# Antibody mutations at a charged, helical site on a transcriptional regulator

The site on this DNA-binding transcriptional regulator from Enterobacteriaceae posed a problem of mixed chemistry. Its helices displayed basic and acidic side chains beside tryptophans and aliphatic residues, so an antibody Fv had to cover nonpolar surface while accommodating charges that are costly to remove from water.

Target sequence: MTGGDLTAASVTAELWGKFLIALFECWVRADISRISIELFDATLQKWCGSENPQPRRGCQACDWHRLCPHAREETPDNVLCAGYQAFYSYSAPHMRVMRDLIKQHRSPMELMTMLR

Starting Fv: VH: EVQLVESGGGLVQPGGSLRLSCAASGFTFSYYYMNWVRQAPGKGLEWVGQILPKLPNYTTHYAESVKGRFTISRDDSKNSLYLQMNSLKTEDTAVYYCARDGQVTGDLKYWGQGTTVTVSS VL: DIVMTQTPLSLSVTPGQPASISCKSSQSLLLNKGDSYVNWVLQKPGQSPQRLIYENSNRDSGVPDRFSGSGSGTDFTLKISRVEAEDVGVYYCMQDGSNPTFGQGTKLEIK

All complex structures here were predicted, and effects on binding were estimated from their modelled interfaces rather than measured. The prefixes H: and L: mark the antibody's heavy and light chains, each numbered sequentially. Residues without a prefix belong to the target. Each variant was built on and compared with the current lead, initially the starting Fv.

## 1. Positions H:32 and L:55

The first variant combined Y to W at position H:32 with E to K at position L:55. The tyrosine had only grazed W64, whereas the glutamate had formed a salt bridge with R66.

Predicted binding was sharply reduced, and both mutations were dropped. No reliable pose emerged. A lysine facing R66 probably turned attraction into repulsion, though the larger tryptophan may also have contributed.

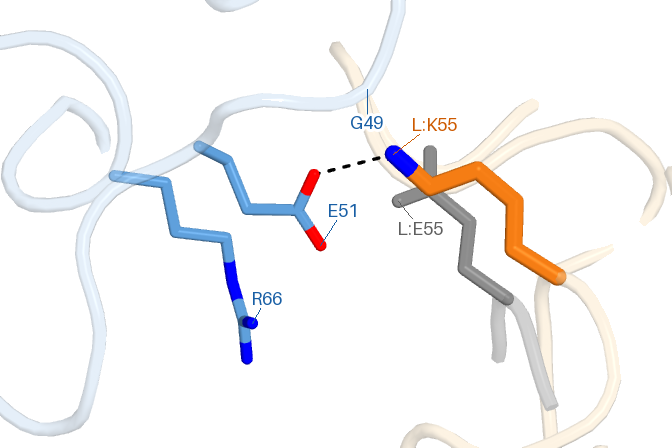
E to K at position L:55, with the old side chain in gray, the new in orange, and target G49, E51 and R66 in blue. Dashes in these pictures mark polar contacts in a single prediction; the text goes by what most predictions agree on, which may be fewer bonds.

## 2. Positions H:101 and L:37

D to Y at position H:101 was paired with Y to Q at position L:37. The aspartate had lain against R96 in a salt bridge, and the tyrosine had rested on K103.

This variant underperformed badly in silico and was set aside. It could not be placed on the target with confidence. Losing either the charge pair or the aromatic surface beside the lysine could have been responsible.

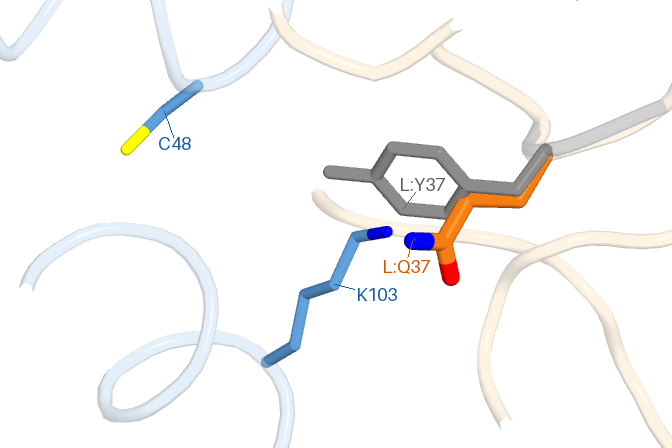
Y to Q at position L:37 near target C48 and K103, with the variant overlaid on the lead's pose.

## 3. Positions H:32, H:104 and H:107

Three mutations came together: Y to M at position H:32, V to W at position H:104 and D to E at position H:107. The valine had nestled against W47, R66 and L67, its backbone hydrogen-bonding to R66. H:Y32 had brushed W64, and H:D107 had brushed R96.

Predicted affinity was lower, so the lead stood. The pose was too uncertain to assign contacts. A rigid indole may have fitted the valine's niche poorly, but its effect was not isolated.

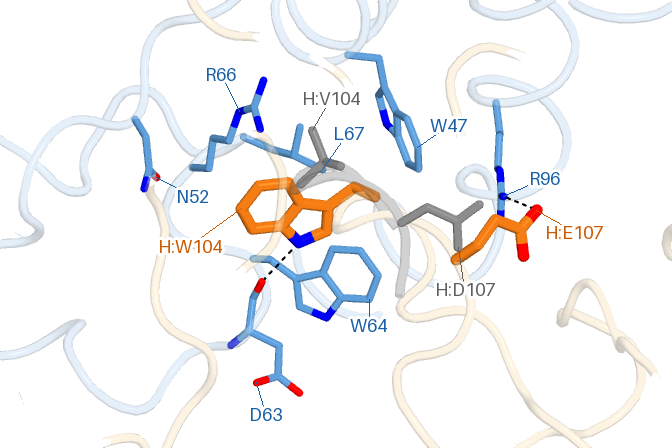
V to W at position H:104 and D to E at position H:107, with target W47, R66, L67 and R96.

## 4. Positions H:103 and L:32

Q to W at position H:103 accompanied N to D at position L:32. The glutamine had contacted W47 and W64, while the asparagine had scarcely reached C48.

Predicted binding was essentially unchanged, and neither mutation was kept. H:W103 packed against W64 alone, and L:D32 found no consistent partner. The larger ring apparently added little useful contact.

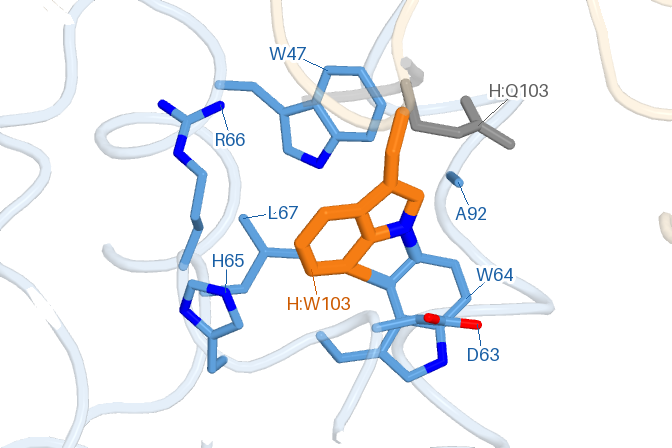
Q to W at position H:103 among target W47, D63, W64 and R66.

## 5. Positions H:33 and H:105

This variant carried Y to K at position H:33 and T to P at position H:105. The tyrosine had leaned on R96 and hydrogen-bonded to D100, and the threonine had lightly touched R66.

The pair was predicted to impair binding severely and was discarded. No dependable complex was obtained. R96 may have repelled the lysine despite the nearby D100, or proline may have distorted CDR-H3.

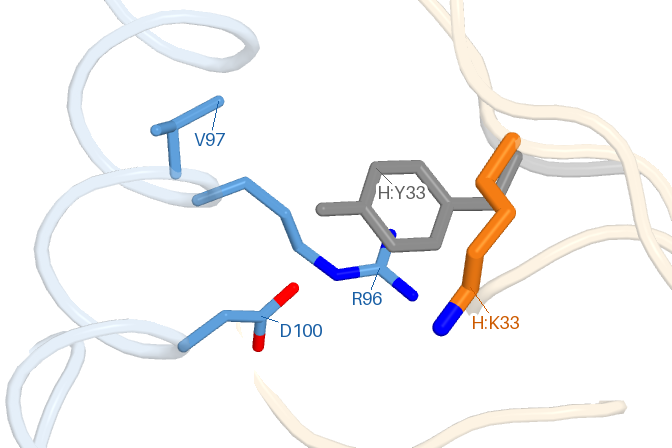
Y to K at position H:33 beside target R96, V97 and D100, with the variant superimposed on the lead's pose.

## 6. Positions H:104 and L:35

V to Y at position H:104 came with D to F at position L:35. The valine had sat against W47, R66 and L67, and the aspartate against G49.

Predicted affinity hardly moved, and the lead was retained. H:Y104 kept the valine's neighbours, added W64 and hydrogen-bonded to the backbones of D63 and R66. L:F35 spread across G49, S50 and E51. However, H:Y33 lost its hydrogen bond to D100, which may have offset these gains.

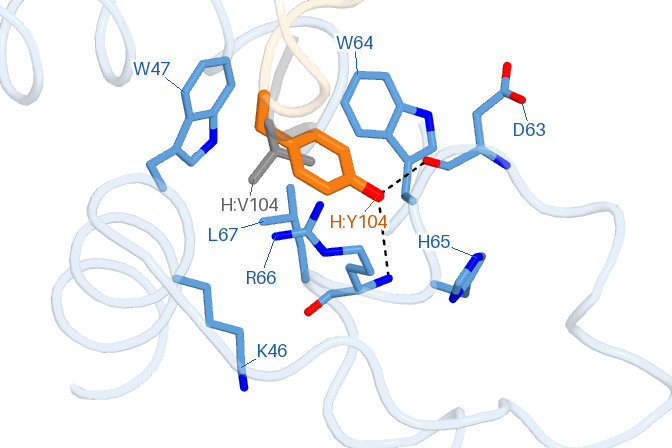
V to Y at position H:104 with target W47, D63, W64, R66 and L67.

## 7. Positions H:33, H:107 and L:37

The mutations were Y to F at position H:33, D to N at position H:107 and Y to M at position L:37. H:Y33 had engaged R96 and D100, H:D107 had skimmed R96, and L:Y37 had lain against K103.

The variant was predicted to bind far more weakly and went no further. Its placement was unreliable. A hydroxyl, a negative charge and an aromatic ring had gone at once, obscuring the cause, although L:Y37 had also been replaced in variant 2.

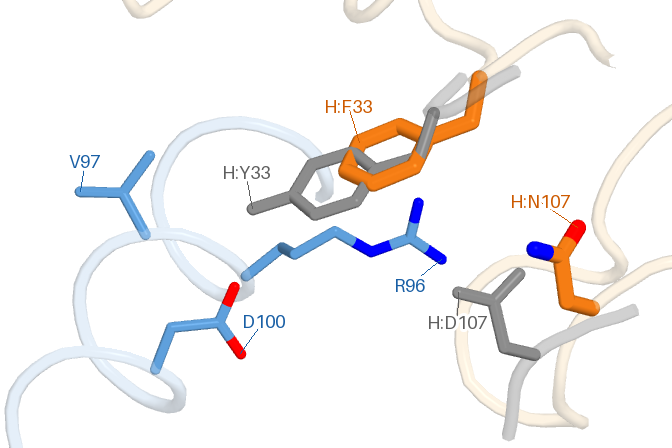
Y to F at position H:33 and D to N at position H:107, near target R96, V97 and D100.

## 8. Positions L:96 and L:97

In CDR-L3, D to T at position L:96 was joined by G to R at position L:97. The aspartate's backbone had hydrogen-bonded to K103, which the glycine had only just reached.

The variant performed on a par with the lead in silico and was not adopted. L:T96 preserved the backbone bond, suggesting that it did not require an acidic side chain. New hydrogen bonds linked L:R97 to target H105 and the H:G102 backbone to R96, without evident benefit.

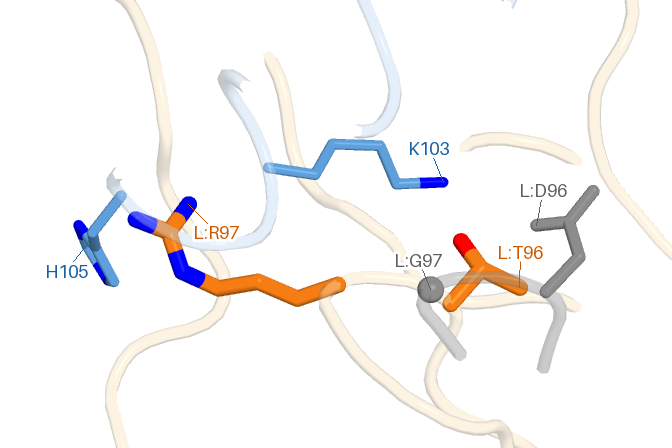
G to R at position L:97 and D to T at position L:96, with target K103 and H105.

## 9. Positions L:35 and L:97

D to L at position L:35 was combined with G to L at position L:97. The aspartate had rested on G49, and the glycine had made marginal contact with K103.

Predicted binding improved, making this variant the current lead. L:L35 still met G49, and L:L97 now packed against K103. The H:V104 backbone gained a hydrogen bond to R99, while H:L55 lost contact with target L111. Leucine plausibly suited the lysine's hydrocarbon stem, and removing an unpaired charge beside G49 may have lowered the cost of shedding water. Neither mutation was tested alone.

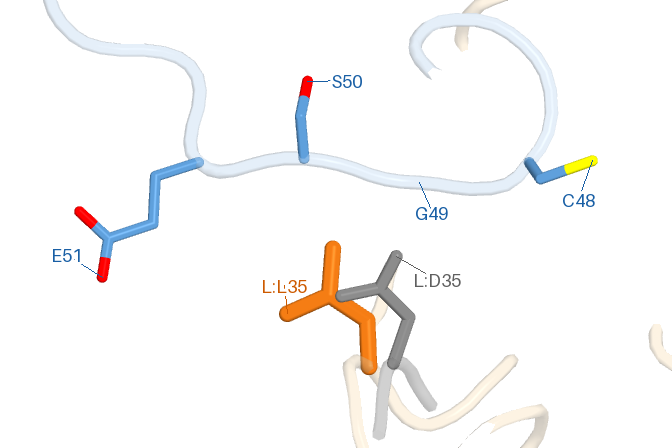
D to L at position L:35 beside target C48, G49, S50 and E51.

## 10. Positions H:53 and H:104

P to Y at position H:53 was tried with V to Q at position H:104. The proline had grazed P93. The valine had contacted W47, R66 and L67, with backbone hydrogen bonds to R66 and R99.

Predicted affinity stayed about level, and the lead was kept. H:Y53 packed against P93 and hydrogen-bonded to its backbone. H:Q104 touched W47, W64 and L67, retained both backbone bonds and bonded to the D63 backbone. The new hydrogen bonds may merely have replaced bonds to water.

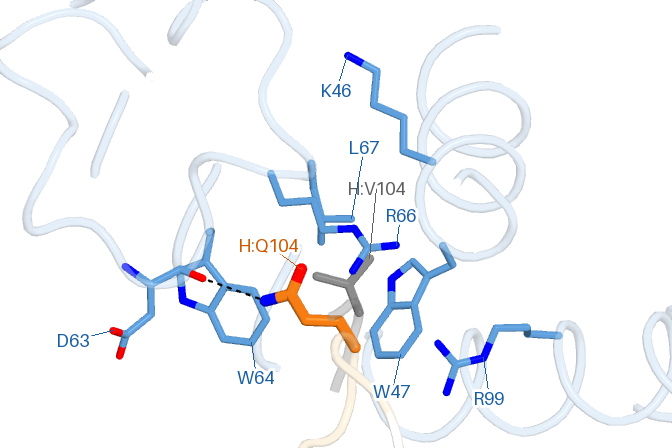
V to Q at position H:104 among target W47, D63, W64, R66, L67 and R99.

## 11. Positions H:107 and L:35

This variant introduced D to E at position H:107 and L to V at position L:35. In the current lead, the aspartate had formed a salt bridge with R96, and the leucine had covered G49.

It outperformed the lead in silico, and both mutations were carried forward. L:V35 stayed on G49, but H:E107 had no stable target contact in this model. H:Y31 gained a backbone hydrogen bond to R96 and lost its packing against P93, and H:D101 lost its packing against R96. These contacts did not readily explain the improvement.

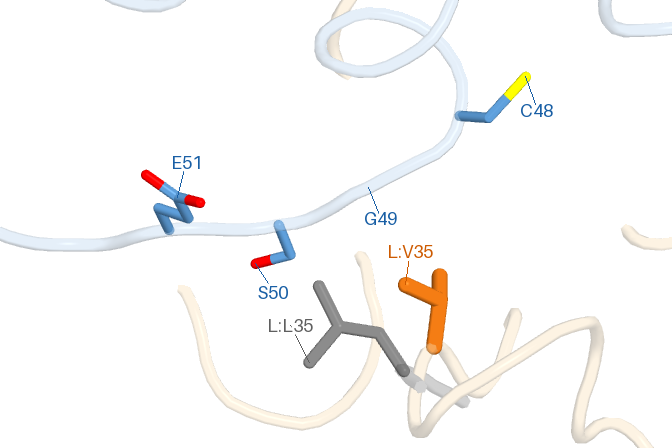
L to V at position L:35 alongside target C48, G49, S50 and E51.

## 12. Positions H:103, H:106 and L:31

Q to R at position H:103, G to Q at position H:106 and L to P at position L:31 were made together. The H:Q103 backbone had hydrogen-bonded to R99, which the glycine had brushed. The leucine had lain across I102 and K103.

Predicted affinity was much lower, and the variant was dropped. H:R103 contacted W64 and formed a salt bridge with D63, but H:Q106 only skimmed R99, and L:P31 scarcely reached K103 and H105. Backbone bonds from H:Y31 to R96 and H:V104 to R99 disappeared, although H:G102 gained one to R96 and H:V104 reached W64. Lost packing and altered loop geometry probably outweighed the new charge pair.

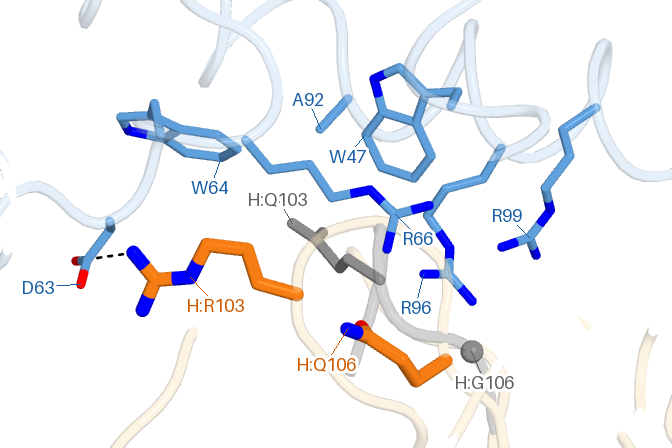
Q to R at position H:103 and G to Q at position H:106, with target D63, W64, R96 and R99.

## 13. Positions H:33, H:55 and L:97

Y to E at position H:33 came with L to I at position H:55 and L to I at position L:97. The tyrosine had contacted R96 and D100, hydrogen-bonding to the latter. H:L55 had covered target P93, H94 and L115, and L:L97 had rested on K103.

The variant was predicted to bind more tightly and became the current lead. Both isoleucines kept their predecessors' partners. H:E33 packed against R96 and formed a salt bridge with it, despite lying near the like-charged D100. That bridge was a plausible source of the gain, though subtler isoleucine effects could not be excluded.

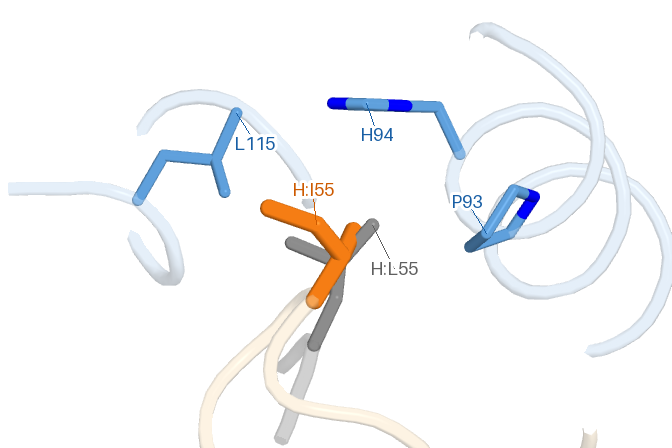
L to I at position H:55 against target P93, H94 and L115.

## 14. Positions H:55 and L:55

I to H at position H:55 was paired with E to Q at position L:55. The isoleucine had sat on target P93, H94 and L115, and the glutamate had formed a salt bridge with R66.

The mutations were predicted to impair binding greatly, and neither was kept. H:H55 only grazed P93, H94 and V97, while L:Q55 lost the bridge and brushed G49 and S50. H:V104 lost its bond to R99 and L:V35 its contact with S50, although H:Q103 reached W64 and H:T105 reached R66. Weakening a nonpolar anchor, removing a charge pair, or both probably explained the decline.

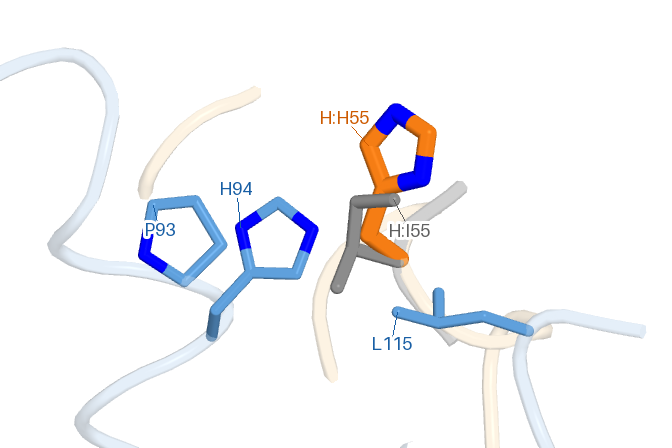
I to H at position H:55 near target P93, H94 and L115.

## What the predictions favored

Variant 13 was the best overall, with predicted binding far better than that of the starting Fv. It differed from the start in H:E33, H:I55, H:E107, L:V35 and L:I97.

Final Fv: VH: EVQLVESGGGLVQPGGSLRLSCAASGFTFSYYEMNWVRQAPGKGLEWVGQILPKIPNYTTHYAESVKGRFTISRDDSKNSLYLQMNSLKTEDTAVYYCARDGQVTGELKYWGQGTTVTVSS VL: DIVMTQTPLSLSVTPGQPASISCKSSQSLLLNKGVSYVNWVLQKPGQSPQRLIYENSNRDSGVPDRFSGSGSGTDFTLKISRVEAEDVGVYYCMQDISNPTFGQGTKLEIK

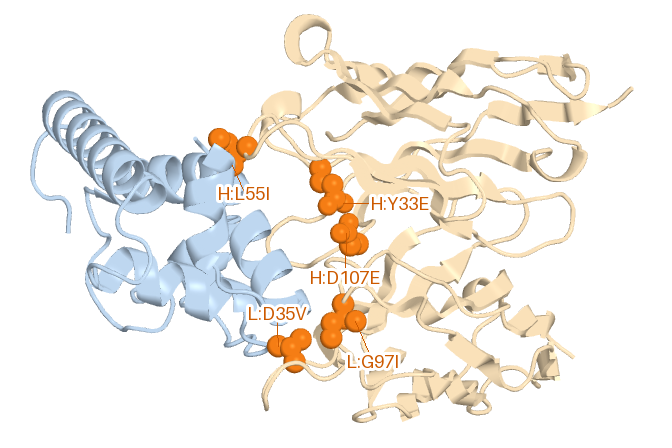
The final complex, with the target in pale blue, the antibody in pale orange and side chains that differ from the start as orange spheres.

The predictions favored acidic side chains facing two target arginines. In the confidently modelled final interface, H:E33, H:D101 and H:E107 all formed salt bridges with R96, although the last had been absent in variant 11. L:E55 paired with R66.

Around these charges, the models favored aliphatic packing: H:I55 on target P93, H94 and L115, L:V35 on G49 and S50, and L:L31 and L:I97 on K103 beside the aromatic L:Y37. H:Y31 covered S89 and P93, and H:P56 covered V97 and M114. Backbone hydrogen bonds tied H:Q103 and H:V104 to R99, and L:D96 to K103. Valine sufficed at H:104 against W47, R66 and L67, where variants carrying larger residues brought no predicted gain.

The predictions disfavored variants that put lysine near R96 or R66, removed the acid at H:101 or L:55, replaced L:Y37, put histidine at H:55, or introduced proline at H:105 or L:31. Each of these mutations came with others, so their individual costs remained inferences.